The starting design was an 85-residue helical minibinder against a helix-turn-helix transcriptional regulator from Larkinella.

Target sequence: MNPFQSVAVRDHTVLKLWGQIEQNIDNPDLSVTDLLESAAMSRTNLYRRLTAKTGMSATAFIRYVRLTKARDLLLDQTDLTISEIAFSVGFNSLSYFTKRFTEVFGVCPRRYQETHELKPLSEHPFKFLEHALKG

Starting binder: MRSRRLRLLAEFLDGFREFLRENGYPADFDADGVIRAAAEASPDGEHSLRELSRQLDRLRDRFDAGIFSFMKAQFFEYLRAEERR

Co-folded model of the target and the binder:
């Protein structure tokens, strides 16, 4: 089973919200309210759908999208400093960015930039990643 | 014989195409080309995350930036999960 077939609901909420966050990723003031307006959803409906699909609050989901973009930027080996990367994906604080990045990926951003290796995933909040694909 | 990471990339791209189809997105992208390019770039079978990222970037212009970002993020999470041993 590939990781996409374990997503029980093939609804567009996760992908749509991901795209909306990506389009505004460098705006530190991007809020859940902005996502509600863009998605034309009530707050209750958004939280219910997002939690059911990802296990995350909307705030945690925004942060997760930012962290994954930062991971990509660190890997691309640009001339950007870790601070520049953090701010380019919407963080206001390098120390907060470093803390959350390390929590999600198991290594700090500087180590990741040096080695290009992440810690193995011990547990992931997305249900479609809980069971690795094996035929 | 393909390396483990190359097999995982192929499986991931097949699954992602199905995901796109089921969610109403265009799914006609050249997965085989990406796999072939990755195999040619490291014929000894060692594929770094940076190399795989670069080969995935060949698809960047085939997708909206959000879809591409989502795909790439999910591939790296898939690799992390599969390499947990």
């Amino acid at each position: 089973m590939n990781p996409f077939q374990s997503v029980a609901v093939r609804d567009h909420t996760v992908l749509k919200l991901w795209g909306q966050i990506e389009q505004n990723i460098d705006n530190p003031d991007l809020s859940v309210t902005d996502l509600l307006e863009s998605a034309a959803m009530s707050r209750t409906n958004l939280y219910r759908r997002l939690t059911a699909k990802t296990g995350m609050s909307a705030t945690a989901f925004i942060r997760y999208v930012r962290l994954t973009k930062a991971r990509d930027l660190l890997l691309d080996q640009t001339d950007l400093t870790i601070s520049e990367i953090a701010f380019s994906v919407g963080f206001n604080s390098l120390s907060y960015f470093t803390k959350r990045f390390t929590e999600v990926f198991g290594v700090c951003p500087r180590r990741y930039q040096e080695t290009h290796e992440l810690k193995p995933l011990s547990e992931h909040p997305f249900k479609f990643l809980e069971h690795a694909l094996k035929g | 014989m393909r390396s483990r990471r190359l097999r995982l990339l192929a499986e991931f791209l097949d699954g992602f195409r199905e995901f796109l189809r089921e969610n109403g997105y265009p799914a006609d992208f050249d997965a085989d080309g990406v796999i072939r390019a990755a195999a040619e770039a490291s014929p000894d079978g060692e594929h770094s995350l940076r190399e795989l990222s670069r080969q995935l970037d060949r698809l960047r212009d085939r997708f909206d930036a959000g879809i591409f970002s989502f795909m790439k993020a999910q591939f790296f999470e898939y690799l992390r999960a599969e390499e947990r041993r």

All structures and binding outcomes here were computed, and none has experimental support. The binder's helix 4 made most of the interface, running from target Trp18 past Arg71 to the target loop around Leu118 and Leu121. Helix 1 covered target Phe4 and Leu15, and helix 3 sat beside target Leu75. Each variant was made from the template, the best design so far, and only improvements were carried forward.

The first variant paired L49D and S69L. Leu49 in helix 3 had grazed target Leu75, while Ser69 in helix 4 had hydrogen-bonded to target Trp18 and Glu22. The change seemed to hurt predicted binding badly. No reliable pose emerged. Leucine cannot make serine's hydrogen bonds, though an aspartate near target Glu117 may also have been costly.

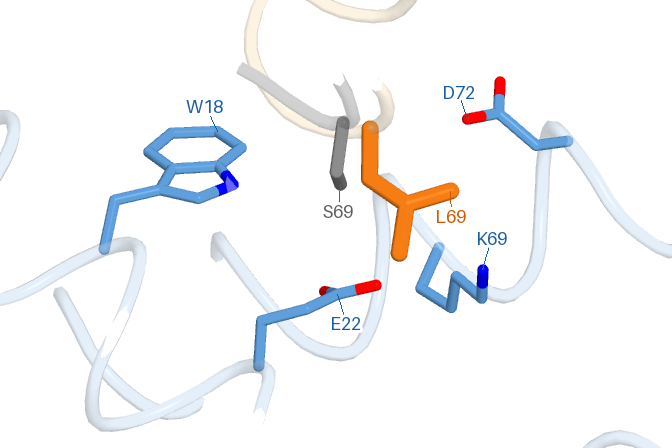
S69L laid onto the template's pose near target Trp18 and Glu22, with the old side chain gray, the new one orange and target residues blue. Dashes in these pictures mark polar contacts in a single prediction; the description keeps to bonds found in a majority of the models.

G66A and R80K both altered helix 4. Gly66 had skimmed target Trp18 and Gly19; Arg80 had hydrogen-bonded to the target backbone at Val104 and Lys119 and lain against Phe105, Leu118 and Leu121. The pair destabilized the modelled complex. Ala66 added little, and Lys80 touched target Leu118 and Pro120 without either hydrogen bond, perhaps because one amine cannot replace arginine's branched donor group.

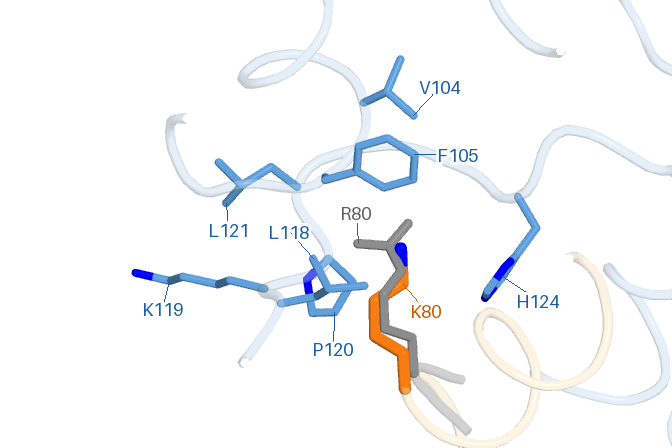
R80K among target Val104, Leu118 and Lys119.

G15M in helix 1 and S53A in helix 3 replaced residues that brushed target Asn2 and Phe4, and target Leu75 and Asp76, respectively. Predicted engagement was comparable to the template's. Met15 found no lasting partner and Ala53 stayed marginal, suggesting that neither position contributed much here.

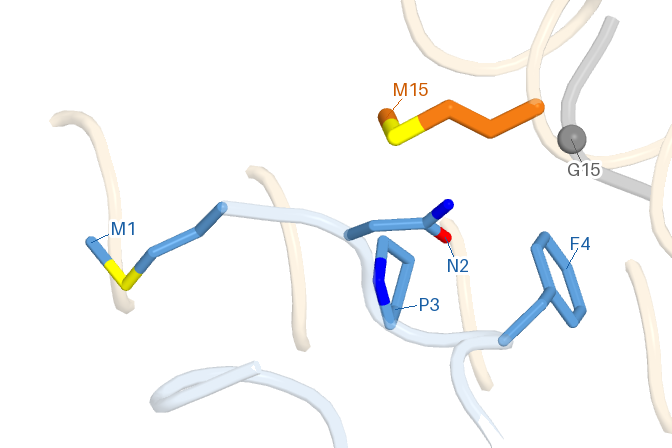
G15M beside target Asn2 and Phe4.

Q74P, F76R and E77A came together in helix 4. Gln74 had contacted target Phe4 and Phe128, Phe76 had rested on target Arg71 and Leu75, and Glu77 had formed a salt bridge with that arginine. The edits rendered the binder far less potent in prediction, with no dependable pose. Proline could have disrupted the helix, while the other edits removed an acid and added a positive charge beside target Arg71.

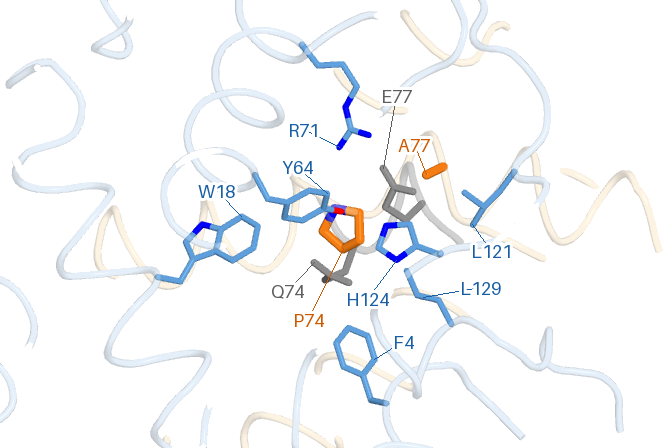
E77A and Q74P laid onto the template's pose near target Phe4, Trp18 and Arg71.

A73V enlarged a helix 4 residue seated against target Trp18 and Thr68, and E82Q changed one at the fringe of target Ala132. This variant was expected to bind less tightly. Val73 kept its partners and Gln82 grazed target Met1, but binder Phe76, Glu77 and Arg84 each lost some packing. The extra bulk may have nudged the helix.

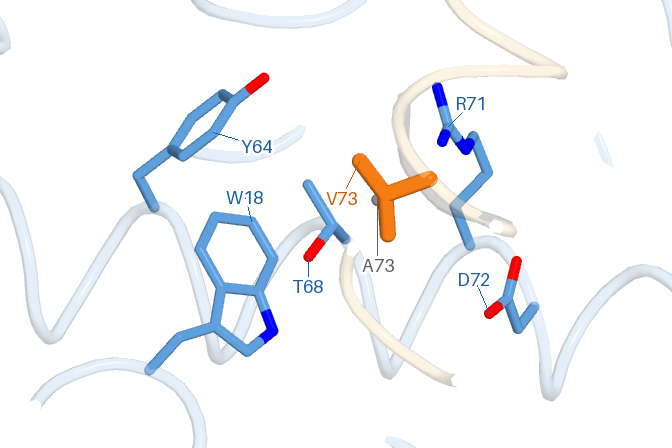
A73V facing target Trp18 and Thr68.

E82K alone reversed the charge of that fringe residue near target Ala132. The complex was predicted to form about as readily. Lys82 held no steady contact, consistent with an exposed, tolerant position.

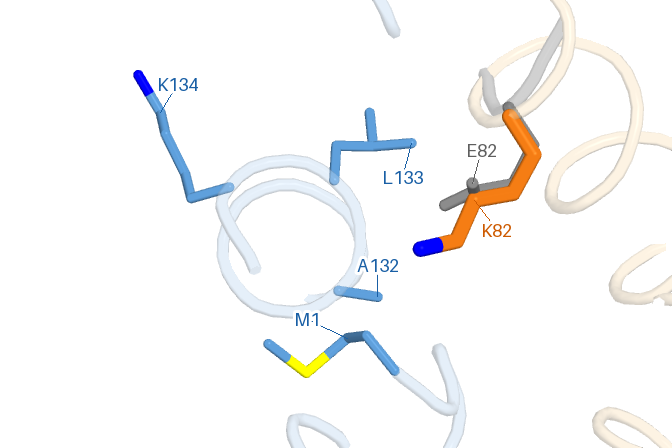
E82K near target Met1 and Ala132.

R80D put a short acid in place of the arginine that bridged target Val104 and Lys119. The change seemed to hurt computed binding. Asp80 lost hold of the target, probably because it lacks both the reach to pack there and the donors for backbone carbonyls.

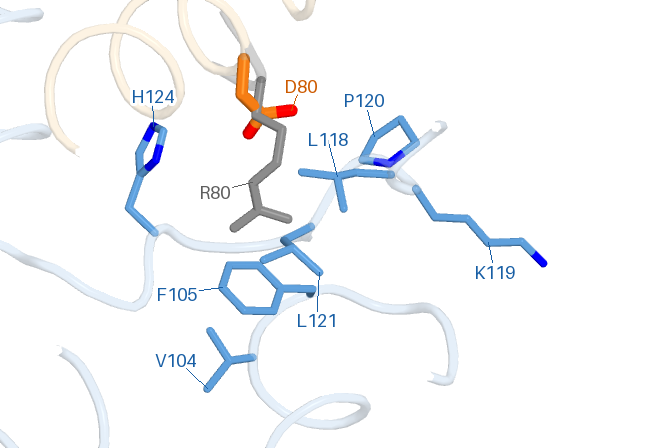
R80D with target Val104, Phe105 and Lys119.

L49P and Q55A changed helix 3, where Leu49 lightly touched target Leu75, His116 and Glu117, and Gln55 had no regular partner. They stabilized the modelled complex, and this variant became the template. Pro49 packed against target Leu75 and His116, while Ala55 stayed clear. Binder Arg50 and Ser53 gained hydrogen bonds to the target's Leu75 backbone and Asp76, respectively. Proline is often tolerated early in a helix and may have seated this one better, but neither edit was tested alone.

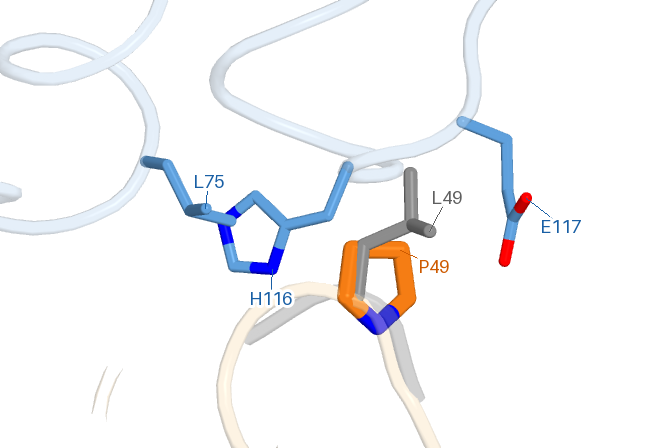
L49P beside target Leu75, His116 and Glu117.

F76Y, Y78R and R80T replaced helix 4 residues touching target Leu75, Pro3 and the Leu118 loop, respectively. The binder was then expected to bind far less tightly, and could not be placed with confidence. Losing Arg80 plausibly contributed, but the edits' shares could not be separated.

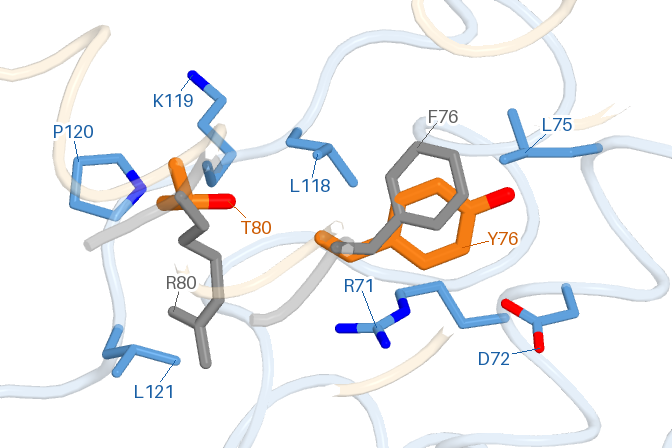
R80T and F76Y near target Arg71, Leu75 and Leu118.

E46D, I67Y and R80L changed a free loop residue, a helix 4 contact with target Leu15, and the arginine bonded to the target backbone. The complex was predicted to form much less readily. Asp46 remained free and Tyr67 still met target Leu15, but Leu80 retained only target Leu118. Hydrophobic packing alone may not suffice at position 80, although tyrosine's bulk could also have mattered.

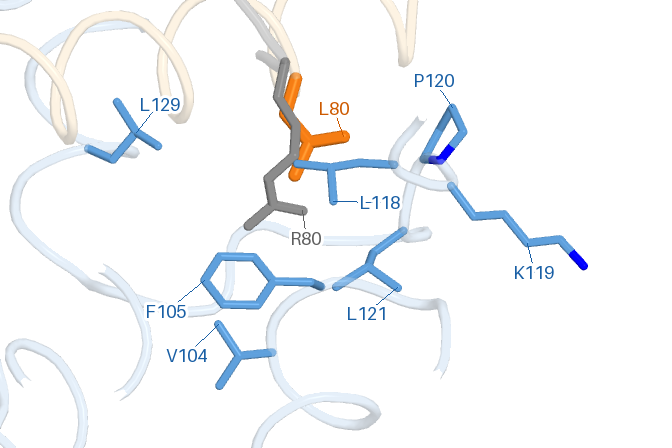
R80L among target Val104, Phe105 and Leu118.

E77D shortened the acid that, in this template, lay against target Tyr64 and paired with target Arg71. It seemed to do little to predicted binding. Asp77 kept the salt bridge, hydrogen-bonded to target Tyr64 and touched target Pro125, so charge probably mattered more than length.

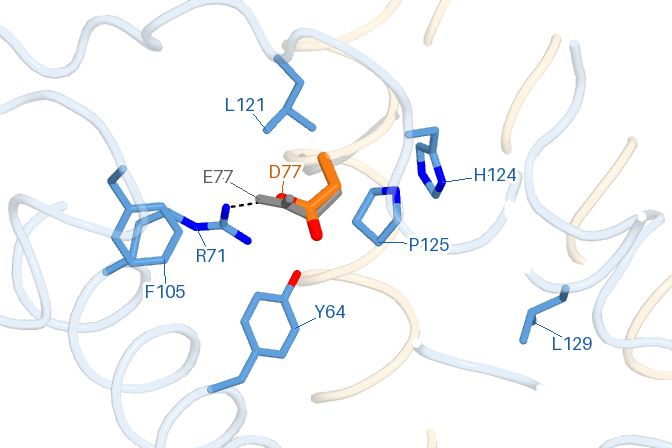
E77D with target Tyr64, Arg71 and Pro125.

Q74P alone replaced the glutamine resting on target Phe4. It greatly destabilized the modelled complex, leaving no trustworthy pose. A mid-helix proline removes a backbone hydrogen bond and likely distorted the main binding helix, which could also account for the earlier triple edit containing it.

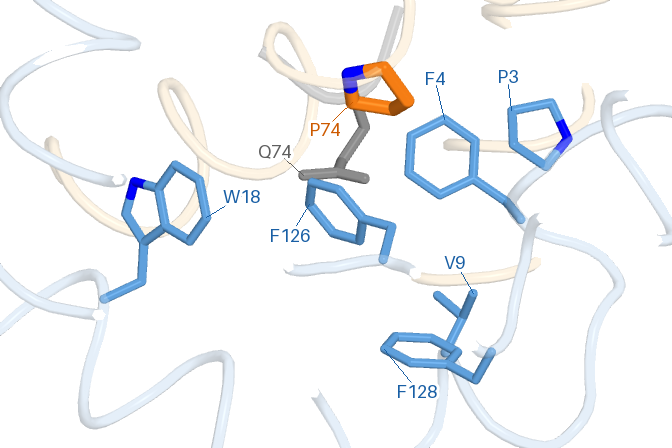
Q74P near target Phe4, Trp18 and Phe128.

F16Y altered a helix 1 contact with target Phe4, while E77R and R80E swapped the charges facing target Arg71 and the Leu118 loop. Predicted engagement fell below the template's. Tyr16 lost contact, Arg77 hydrogen-bonded to target Tyr64 and the Glu123 backbone, and Glu80 took over the salt bridge to target Arg71. These new bonds apparently did not repay what was lost.

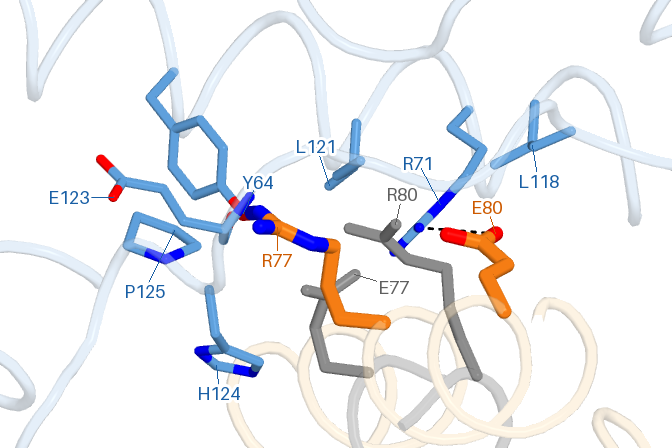
R80E and E77R with target Tyr64, Arg71 and Glu123.

Q74M exchanged the glutamine on target Phe4 for a nonpolar residue of similar length. It rendered the binder more potent in prediction and joined the template. Met74 nestled against target Trp18, Phe128 and Leu129, a hydrophobic patch that presumably suited a flexible thioether better than an amide.

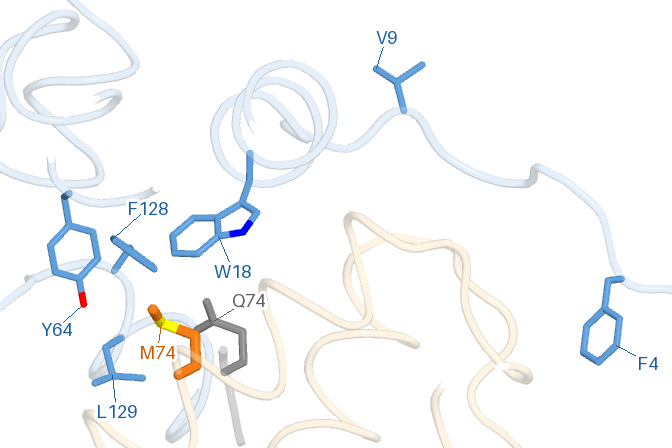
Q74M among target Trp18, Phe128 and Leu129.

N23Q, D57N and R84A spanned helices 1, 3 and 4. Asn23 had contacted target His12, Asp57 had sat close to target Asp76, and Arg84 had engaged target Pro120 through Ser122. This variant was expected to bind more tightly and became the template. Gln23 added packing on target Leu15, Asn57 removed a like-charge pairing, and Ala84 still touched target Pro120 and Leu121. Better packing or reduced repulsion could explain the gain; no edit was isolated.

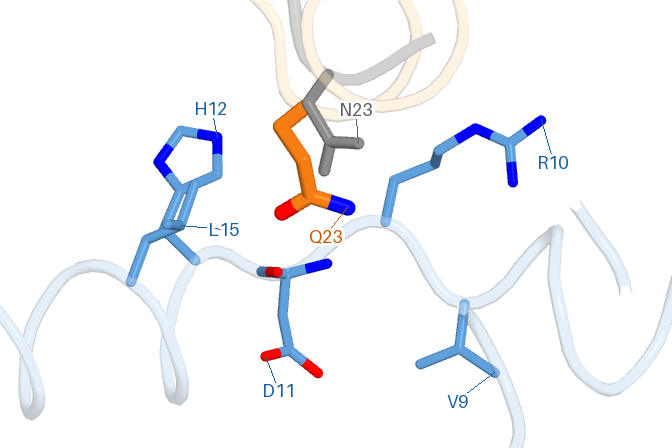
N23Q beside target His12 and Leu15.

Y25L, S42A and D44G changed loop residues, of which only Tyr25 had steady partners, target His12 and Leu15. The complex was predicted to form about as readily. Leu25 merely grazed target Leu15, but helix 1 phenylalanines gained contact with target Phe4, possibly compensating.

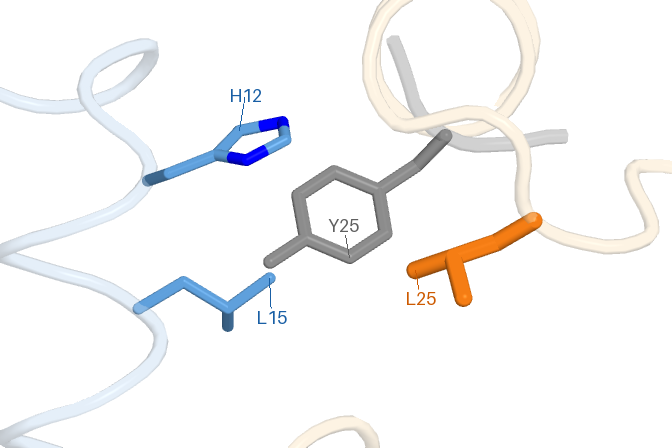
Y25L beside target His12 and Leu15.

N57D restored the acid near target Asp76, and E77Y replaced the glutamate bonded to target Tyr64 and Arg71. The pair seemed to hurt predicted binding severely. The pose shifted, and Tyr77 lay against target Leu121, Phe126 and Leu129. The lost salt bridge and renewed repulsion were both plausible causes.

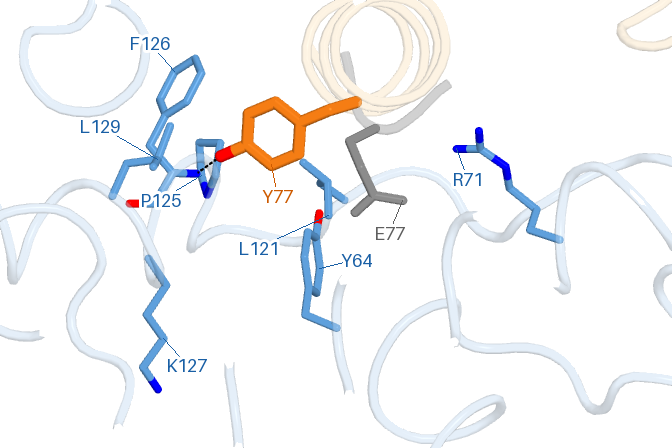
E77Y among target Arg71, Leu121 and Phe126.

F12M, P49A and G66A came together. Phe12 in helix 1 had touched target Leu133, Pro49 had rested on target Leu75, His116 and Glu117, and Gly66 had skimmed target Trp18. The edits destabilized the modelled complex. The binder shifted, Met12 met target Phe4, both alanines made only glancing contact, and binder Arg50 lost its hydrogen bonds. Removing proline may have unseated helix 3, though G66A had also appeared in an earlier setback.

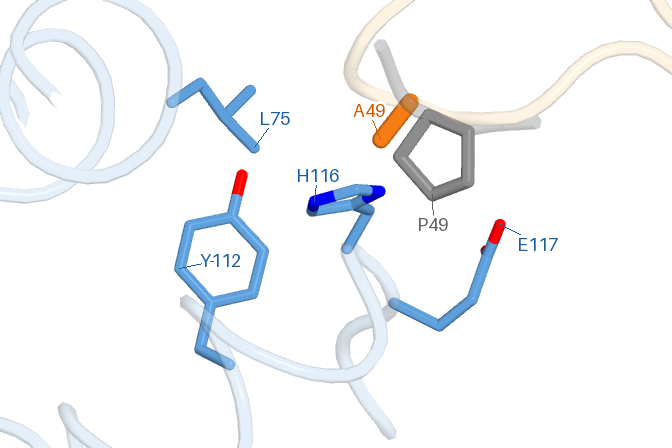
P49A near target Leu75, His116 and Glu117.

The best design overall carried N23Q, L49P, Q55A, D57N, Q74M and R84A. Its interface was confidently modelled, and its predicted binding was far better than the starting design's.

Final binder: MRSRRLRLLAEFLDGFREFLREQGYPADFDADGVIRAAAEASPDGEHSPRELSRALNRLRDRFDAGIFSFMKAMFFEYLRAEEAR

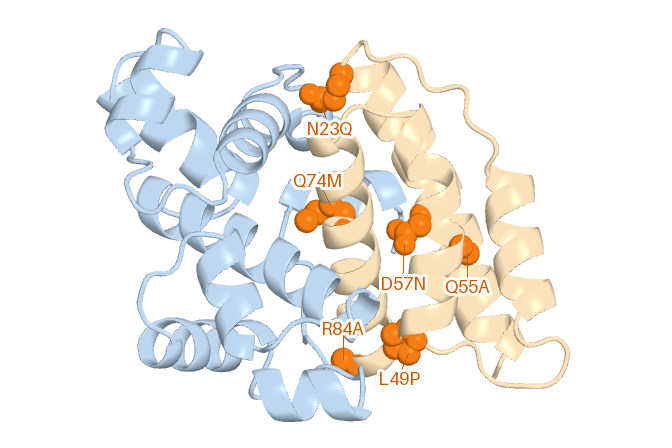
The whole final complex, with the target pale blue, the binder pale orange and side chains that differ from the start as orange spheres.

The predictions favored an unbroken helix 4 with arginine at binder position 80, donating hydrogen bonds to the target backbone at Val104 and Lys119. Every variant replacing it fared worse, although only aspartate was tested alone. They also favored an acid of either length at 77 for target Arg71, and nonpolar methionine at 74 for the patch around target Trp18 and Leu129. Less certainly, because the edits came in groups, they favored small residues at binder positions 66 and 73, hydrogen-bonding serine at 69, proline at 49 against target Leu75, and glutamine at 23 beside target His12 and Leu15. Binder positions 15 and 82 appeared tolerant. The changes to avoid were proline at 74, loss of Arg80 and, probably, loss of the acid at 77 or an acid at 57 facing target Asp76.